The starting design is a nanobody that sits against the helices and an N-terminal strand of a YafQ family toxin, from a type II toxin-antitoxin system of Lacticaseibacillus. Everything said here about structure and binding comes from computational prediction rather than measurement. Residues are numbered sequentially along each chain, not by an antibody scheme.

The target: MLRINPFKIFVRDYKRCQKKHWTIDELDYVIQLIQEDCHEEELIKKYDDHQLQGKKWDHARDLHVVGGKSGDWLLIYQIIRPQNRVDLLRTGTHDELFGKK

The starting binder: DVQLVESGGGLVQAGGSLGLSCAASGTTDDFFIMGWYRQAPGKQREMVATSLTERVTNYADSAKGRFTISRDNAKNTVYLQMNSLKPEDTAVYYCNYLDFSEDGLLDDYWGQGTQVTVSS

This is the structural model for those sequences.
Amino acid sequence: MLRINPFKIFVRDYKRCQKKHWTIDELDYVIQLIQEDCHEEELIKKYDDHQLQGKKWDHARDLHVVGGKSGDWLLIYQIIRPQNRVDLLRTGTHDELFGKK
Amino acid sequence: DVQLVESGGGLVQAGGSLGLSCAASGTTDDFFIMGWYRQAPGKQREMVATSLTERVTNYADSAKGRFTISRDNAKNTVYLQMNSLKPEDTAVYYCNYLDFSEDGLLDDYWGQGTQVTVSS
Repeated sequence: MLRINPFKIFVRDYKRCQKKHWTIDELDYVIQLIQEDCHEEELIKKYDDHQLQGKKWDHARDLHVVGGKSGDWLLIYQIIRPQNRVDLLRTGTHDELFGKK
Repeated sequence: DVQLVESGGGLVQAGGSLGLSCAASGTTDDFFIMGWYRQAPGKQREMVATSLTERVTNYADSAKGRFTISRDNAKNTVYLQMNSLKPEDTAVYYCNYLDFSEDGLLDDYWGQGTQVTVSS
């Protein structure tokens, strides 16, 4: 099992999602799938898990917590294999994470 | 402000068990991340176990298979059940709570610590 390391900004994002009454149990389940490190097919098929594009996103991955490819609730994370670690970077809508400000 | 009170520490023989508890007050209704850390004399504080959610927990390699973190949200309490204790588990054990303040600042709260001593 990989060690889950949430960034402080991810904790802020998570709390914002809770306040919006989003289905936080689905986010928790997806994080559990990542931690178990044996669910690549489910992550790709159900959650549209994929590598982020761009130089600054080296090794970062993006998945959609609900709605598959059409969903707007993102989880941004990174697997640090030498350290047996997952960094949880951000979660929220595309606009919240990449839009204005 | 969040206040954390640990209890359950003490002296135990090797192979024994102890249960730690940490009661939080002054919190919102939701715990997000709670955990147990320890510090032995002359060593840095290290993670023992964290509960990120009810589904997602982390354990240090030294704790896996022997220690279990759990939580009771109705009592705002996190527990650490420690079994098969070894002399190298001797340390001060600290409860940690990670949350946001209303102003959006990330707050990192620590208990006072409880001593666990494992004799051979």

CDR2 makes most of the initial contact. Its L52 rests on the target's I4 and P6, T53 on Y14 and D28, and V56 on I4, I31 and Q32. Binder R55 lies along target D28 and Y29 and forms a salt bridge with D25. The backbone of binder T57 hydrogen-bonds to target Q35, while binder N58 leans on R3 and bonds to Q35 and the I4 backbone. From CDR3, D99 pairs with the target's K15 and F100 touches its V11.

## Round 1: position 106

The predicted outcome of L to W at position 106, in CDR3, is no real change in binding. The leucine has no steady contact, whereas the tryptophan reaches the target's K8. A ring can lie against the hydrocarbon stem of a lysine, but that seems worth little here, and the starting design stays.

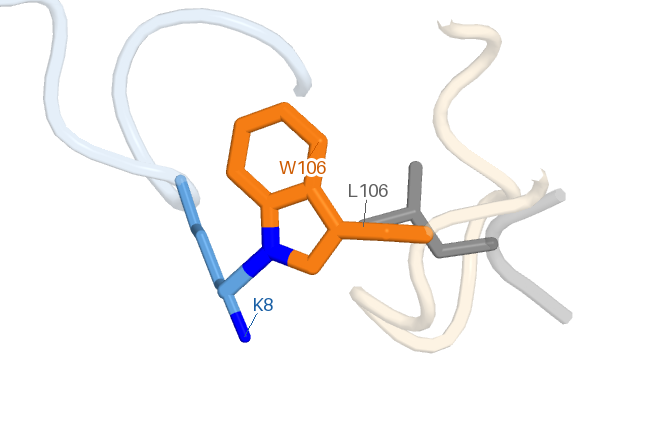
L to W at position 106 beside target K8, with the old binder laid onto the new pose, the old side chain gray, the new one orange and the target's residues blue. These views use one predicted model apiece and draw its polar contacts as dashes; some don't hold up in repeat predictions, and the text doesn't count them.

## Round 2: position 106

After L to V at position 106, the modelled interaction is essentially undisturbed. Valine also settles against the target's K8, while the salt bridge from binder D99 to target K15 disappears. The gain and loss may offset each other, or neither may matter much. The substitution is not kept.

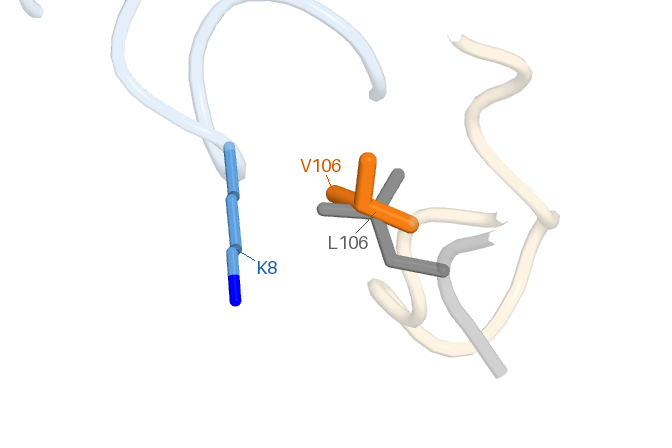
L to V at position 106 beside target K8, with the old binder laid onto the new pose.

## Round 3: position 32

With F to L at position 32, in CDR1, the predicted affinity stays about where it was. Neither side chain makes lasting contact with the target, so removing the ring probably takes nothing from the interface. The binder keeps F32.

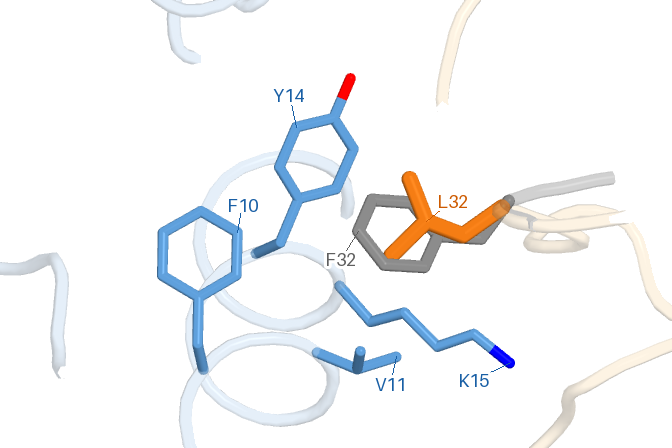
F to L at position 32, with target F10, V11, Y14 and K15.

## Round 4: position 56

The computed outcome of V to L at position 56, in CDR2, is a gain in binding. Leucine retains valine's contacts with the target's I4, I31 and Q32 and extends to D28. The two isoleucines offer a hydrophobic patch between strand and helix, which the longer side chain plausibly fills better. Nearby, binder T53 gains a hydrogen bond to target D28, and binder R55 gives up its salt bridge with D25. This becomes the best design so far.

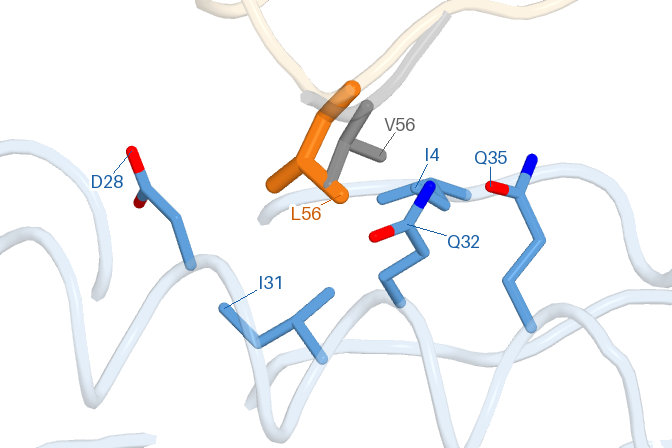
V to L at position 56, with target I4, D28, I31, Q32 and Q35.

## Round 5: position 31

Due to F to V at position 31, in CDR1, the predicted interaction is undermined. In the best design so far, F31 lies across the target's V11, Y14 and K15, along one face of a helix. Valine holds none of these steadily, presumably because it is too short. Binder F100 picks up target R12, but the bond from binder T53 to target D28 is lost. F31 stays.

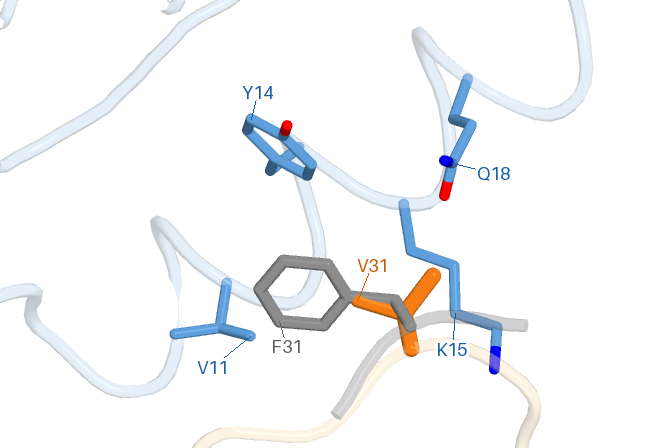
F to V at position 31, with target V11, Y14, K15 and Q18.

## Round 6: position 31

With F to K at position 31, the predicted affinity falls sharply. Where the ring covered the target's V11, Y14 and K15, the lysine only grazes K15. A flexible chain is a poor replacement for a flat nonpolar face, and its positive charge is probably unwelcome beside another lysine. The substitution is dropped.

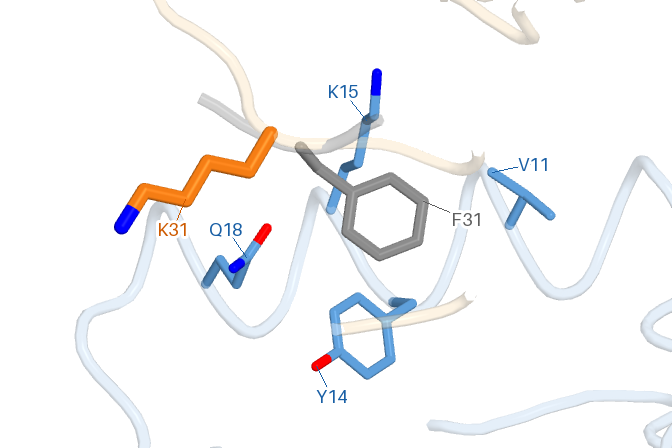
F to K at position 31, with target V11, Y14, K15 and Q18.

## Round 7: position 31

The modelled outcome of F to L at position 31 is a loss of binding. Leucine finds no stable contact, and the binder's neighbouring F32 takes over the target's V11, Y14 and K15. The bond from binder T53 to target D28 goes again. This suggests that the patch favors an aromatic ring, and that supplying it from the next position compromises the fit. F31 is retained.

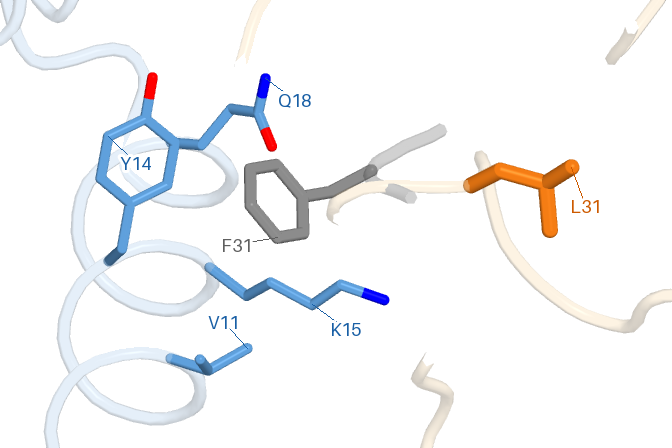
F to L at position 31, with target V11, Y14, K15 and Q18.

## Round 8: position 31

Due to F to D at position 31, the computed interaction is severely undermined. The binder no longer has a reliably predicted placement, so there are no new contacts to interpret. Aspartate could in principle pair with the target's K15, but it offers no nonpolar surface to V11 and Y14, which is likely the greater need. It is not carried forward.

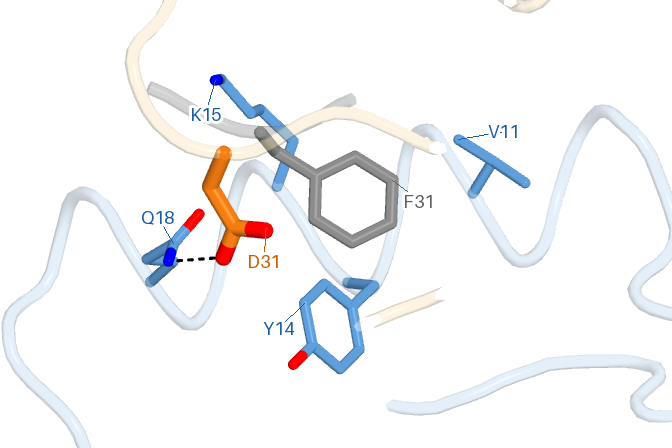
F to D at position 31, with target V11, Y14, K15 and Q18.

## Round 9: position 55

With R to K at position 55, in CDR2, the predicted affinity falls. The arginine by now lies along the target's D28, Y29 and Q32 and hydrogen-bonds to Q32. Lysine merely brushes Q32, and binder T53 loses its bond to D28. Since the charge is unchanged, what seems to count is arginine's reach and its flat, hydrogen-bonding guanidinium group. R55 stays.

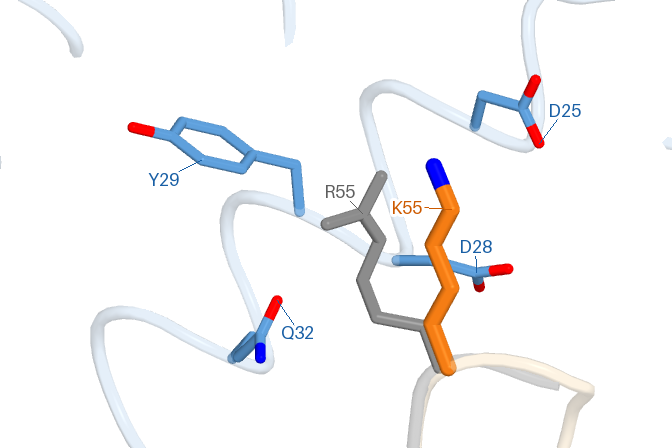
R to K at position 55, with target D25, D28, Y29 and Q32.

## Round 10: position 106

The predicted outcome of L to V at position 106, now in a binder carrying L56, is a gain in binding. Both residues rest against the target's K8, so the contacts do not explain the difference. The same substitution was neutral in the starting design, which suggests that its value depends on how the rest of the binder sits. The best design so far now carries L56 and V106.

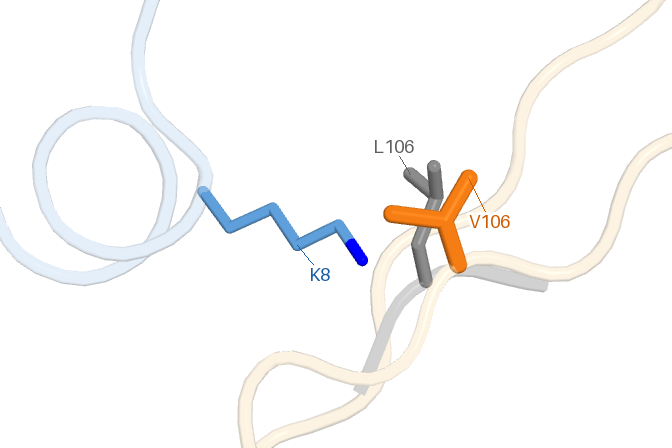
L to V at position 106, with target K8.

## Round 11: position 31

When F to V at position 31 is made alongside V106, the modelled interaction is undermined. This time valine reaches the target's Y14 and K15 but misses V11, and binder F100 adds a contact with target K8. Partial coverage of the helix face apparently cannot replace the full ring, so F31 remains.

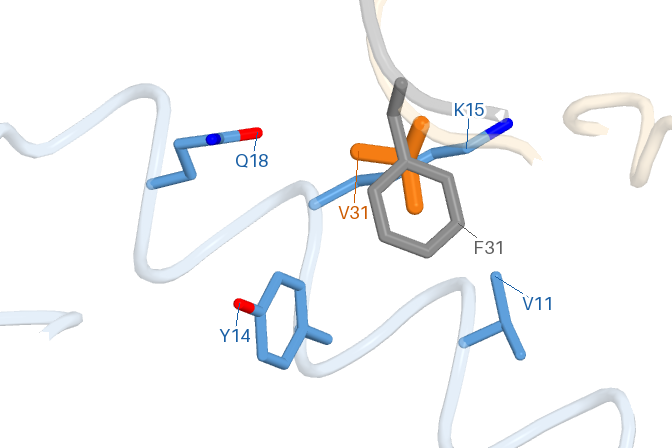
F to V at position 31, with target V11, Y14, K15 and Q18.

## Round 12: position 100

With F to W at position 100, in CDR3, the computed affinity falls. Both rings contact the target's V11, but the backbone hydrogen bond that F100 makes to target K15 is missing with tryptophan. The larger ring may be hard to accommodate without disturbing the loop. The substitution is set aside.

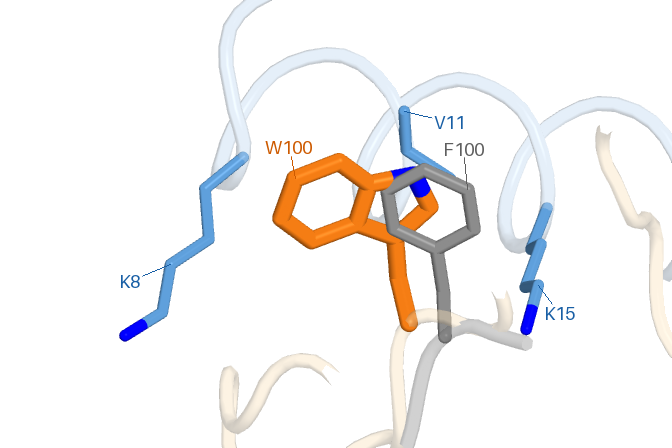
F to W at position 100, with target K8, V11 and K15.

## Round 13: position 57

The predicted outcome of T to M at position 57, in CDR2, is no appreciable change in binding. This residue bonds to the target's Q35 through its backbone, and methionine does so just as threonine did. The side chain appears to have little to do, and T57 stays.

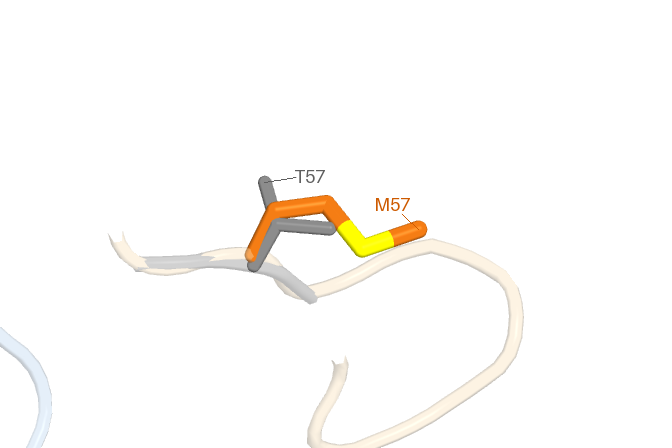
T to M at position 57, with no target residue close enough to be drawn.

## Round 14: position 100

After F to I at position 100, the modelled interaction is about as strong as before. Isoleucine keeps the contact with the target's V11 and the backbone bond to K15, and also touches K8. Binder D99 regains its salt bridge with target K15, and the backbone of binder E102 bonds to target R12, yet these additions bring no net benefit. A medium-sized hydrophobic residue seems sufficient here, aromatic or not. F100 is kept.

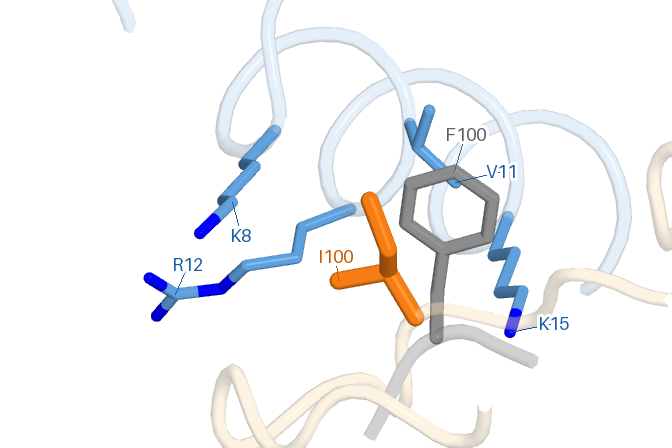
F to I at position 100, with target K8, V11, R12 and K15.

## Round 15: position 101

With S to P at position 101, in CDR3, the predicted affinity rises. Serine has no steady contact, but with proline the backbone at this position hydrogen-bonds to the target's K8, as does the backbone of binder G104. Proline restricts the conformations open to a loop, so it may hold CDR3 in a shape that presents its carbonyls to the lysine. P101 joins L56 and V106 in the best design so far.

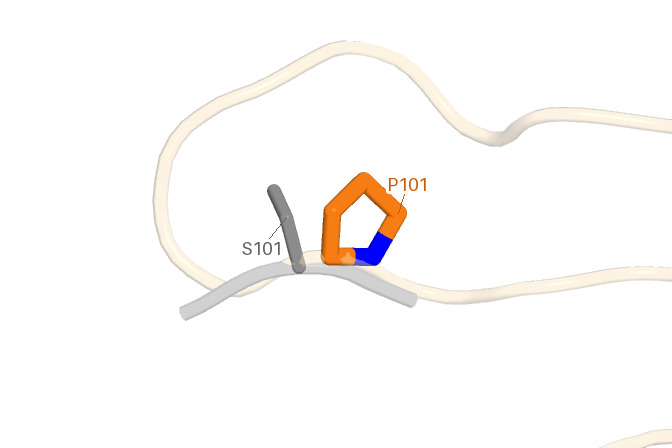
S to P at position 101, with no target residue close enough to be drawn.

## Round 16: position 30

The computed outcome of D to S at position 30, in CDR1, is no real change in binding. Aspartate has no persistent contact, and serine only skims the target's K15 and Q18. The bond from binder P101 to target K8 drops out without evident cost, a caution against crediting the previous gain to that bond alone. D30 stays.

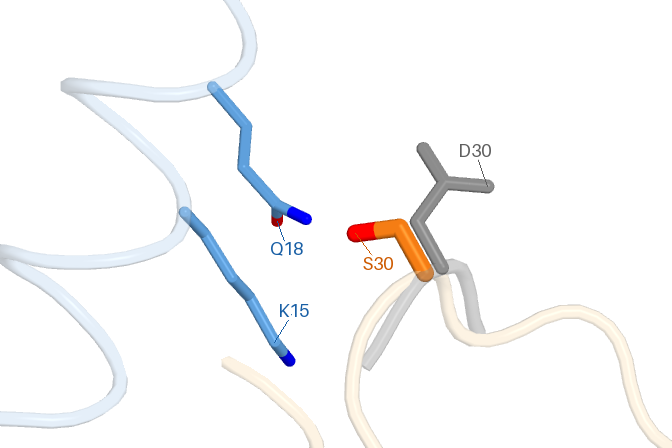
D to S at position 30, with target K15 and Q18.

## Round 17: position 100

Due to F to W at position 100, now next to P101, the predicted interaction is undermined. Tryptophan keeps both the contact with the target's V11 and the backbone bond to K15, and adds K8, while binder P101 loses its bond to K8. Losing the K15 bond therefore cannot be the general explanation for tryptophan's showing. Excess bulk fits both attempts and the tolerance of isoleucine, though it remains an inference. F100 is retained.

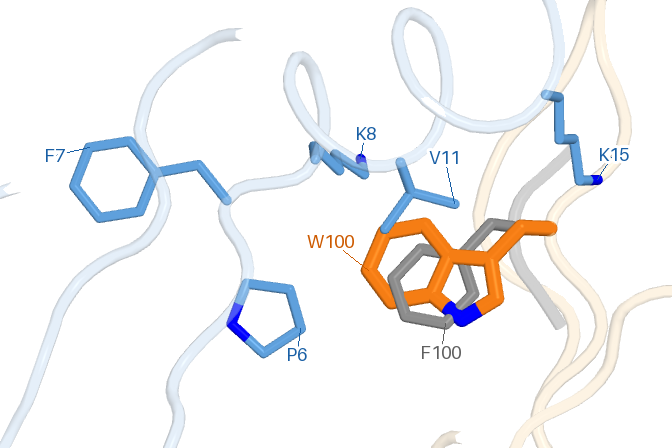
F to W at position 100, with target P6, F7, K8, V11 and K15.

## Round 18: position 31

With F to V at position 31 in the binder carrying P101, the modelled affinity falls. Valine touches only the target's K15, leaving V11 and Y14 without the ring, and the bond from binder P101 to target K8 is lost. The changes in CDR3 do not seem to have relieved the need for F31, which stays.

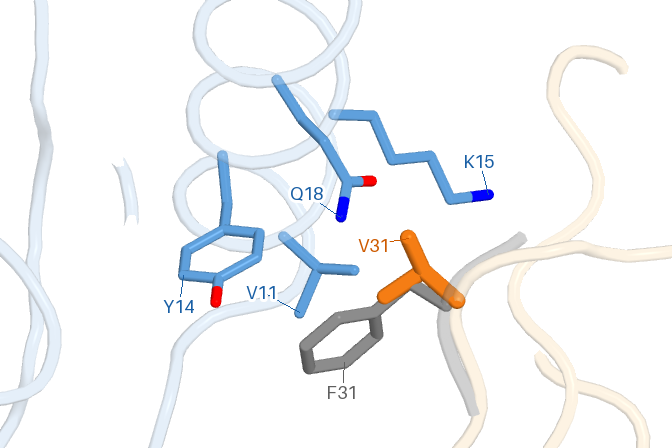
F to V at position 31, with target V11, Y14, K15 and Q18.

## Round 19: position 56

The predicted outcome of L to S at position 56 is a large loss of binding. Serine loses the target's I4 and makes only glancing contact with D28, I31, Q32 and Q35. Binder T53 trades its hydrogen bond to target D28 for contact with Y14, and binder R55 recovers its salt bridge with D25. The order of leucine, then valine, then serine suggests that filling this spot with nonpolar surface matters more than that ion pair. L56 is kept.

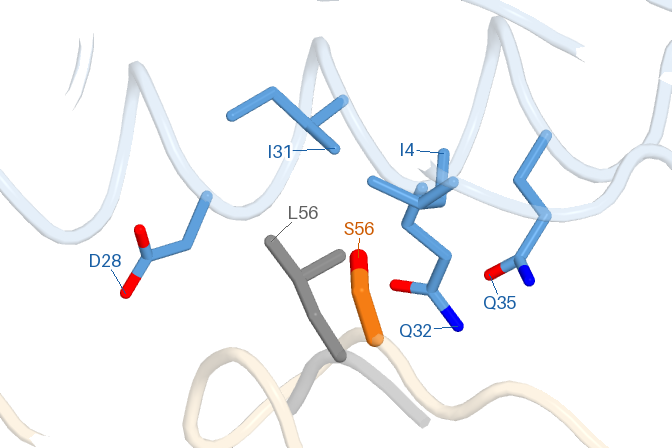
L to S at position 56, with target I4, D28, I31, Q32 and Q35.

## The final design

The best design overall is the one from round 15, combining V to L at position 56, L to V at position 106 and S to P at position 101. It is predicted to bind far better than the starting design, and its interface is modelled with confidence.

Its sequence: DVQLVESGGGLVQAGGSLGLSCAASGTTDDFFIMGWYRQAPGKQREMVATSLTERLTNYADSAKGRFTISRDNAKNTVYLQMNSLKPEDTAVYYCNYLDFPEDGLVDDYWGQGTQVTVSS

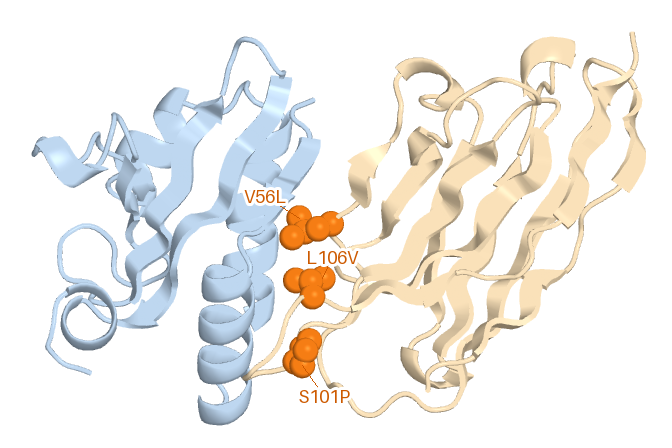
The whole final complex, with the target pale blue, the binder pale orange and the side chains that differ from the start as orange spheres.

## What this target wants

The predictions favor a binder that fills two largely nonpolar patches. The target's V11, Y14 and the stem of K15 call for an aromatic ring at binder position 31, where phenylalanine beats every replacement tried. The patch around target I4 and I31 prefers leucine at binder position 56. Charged residues at 31 and serine at 56 bring the heaviest predicted losses, and smaller aliphatic residues at 31 also fall short.

Around these, the models favor arginine over lysine at binder position 55, lying along target D28, Y29 and Q32. The final interface also includes binder L52 on target I4 and P6, T53 bonded to D28, N58 bonded to I4 and Q35, and D29 paired with K15, though none of these binder positions was varied. Binder position 57 works through its backbone and tolerates methionine, and positions 30 and 32 each accept the substitution tried.

In CDR3, the predictions favor phenylalanine or isoleucine at position 100 against target V11, and disfavor tryptophan. They prefer proline at 101, with the loop's backbone facing target K8, and valine at 106 once L56 is in place. Extra bulk or an extra salt bridge is a poor guide to predicted binding here, and the more dependable aim is a close fit to the two nonpolar patches.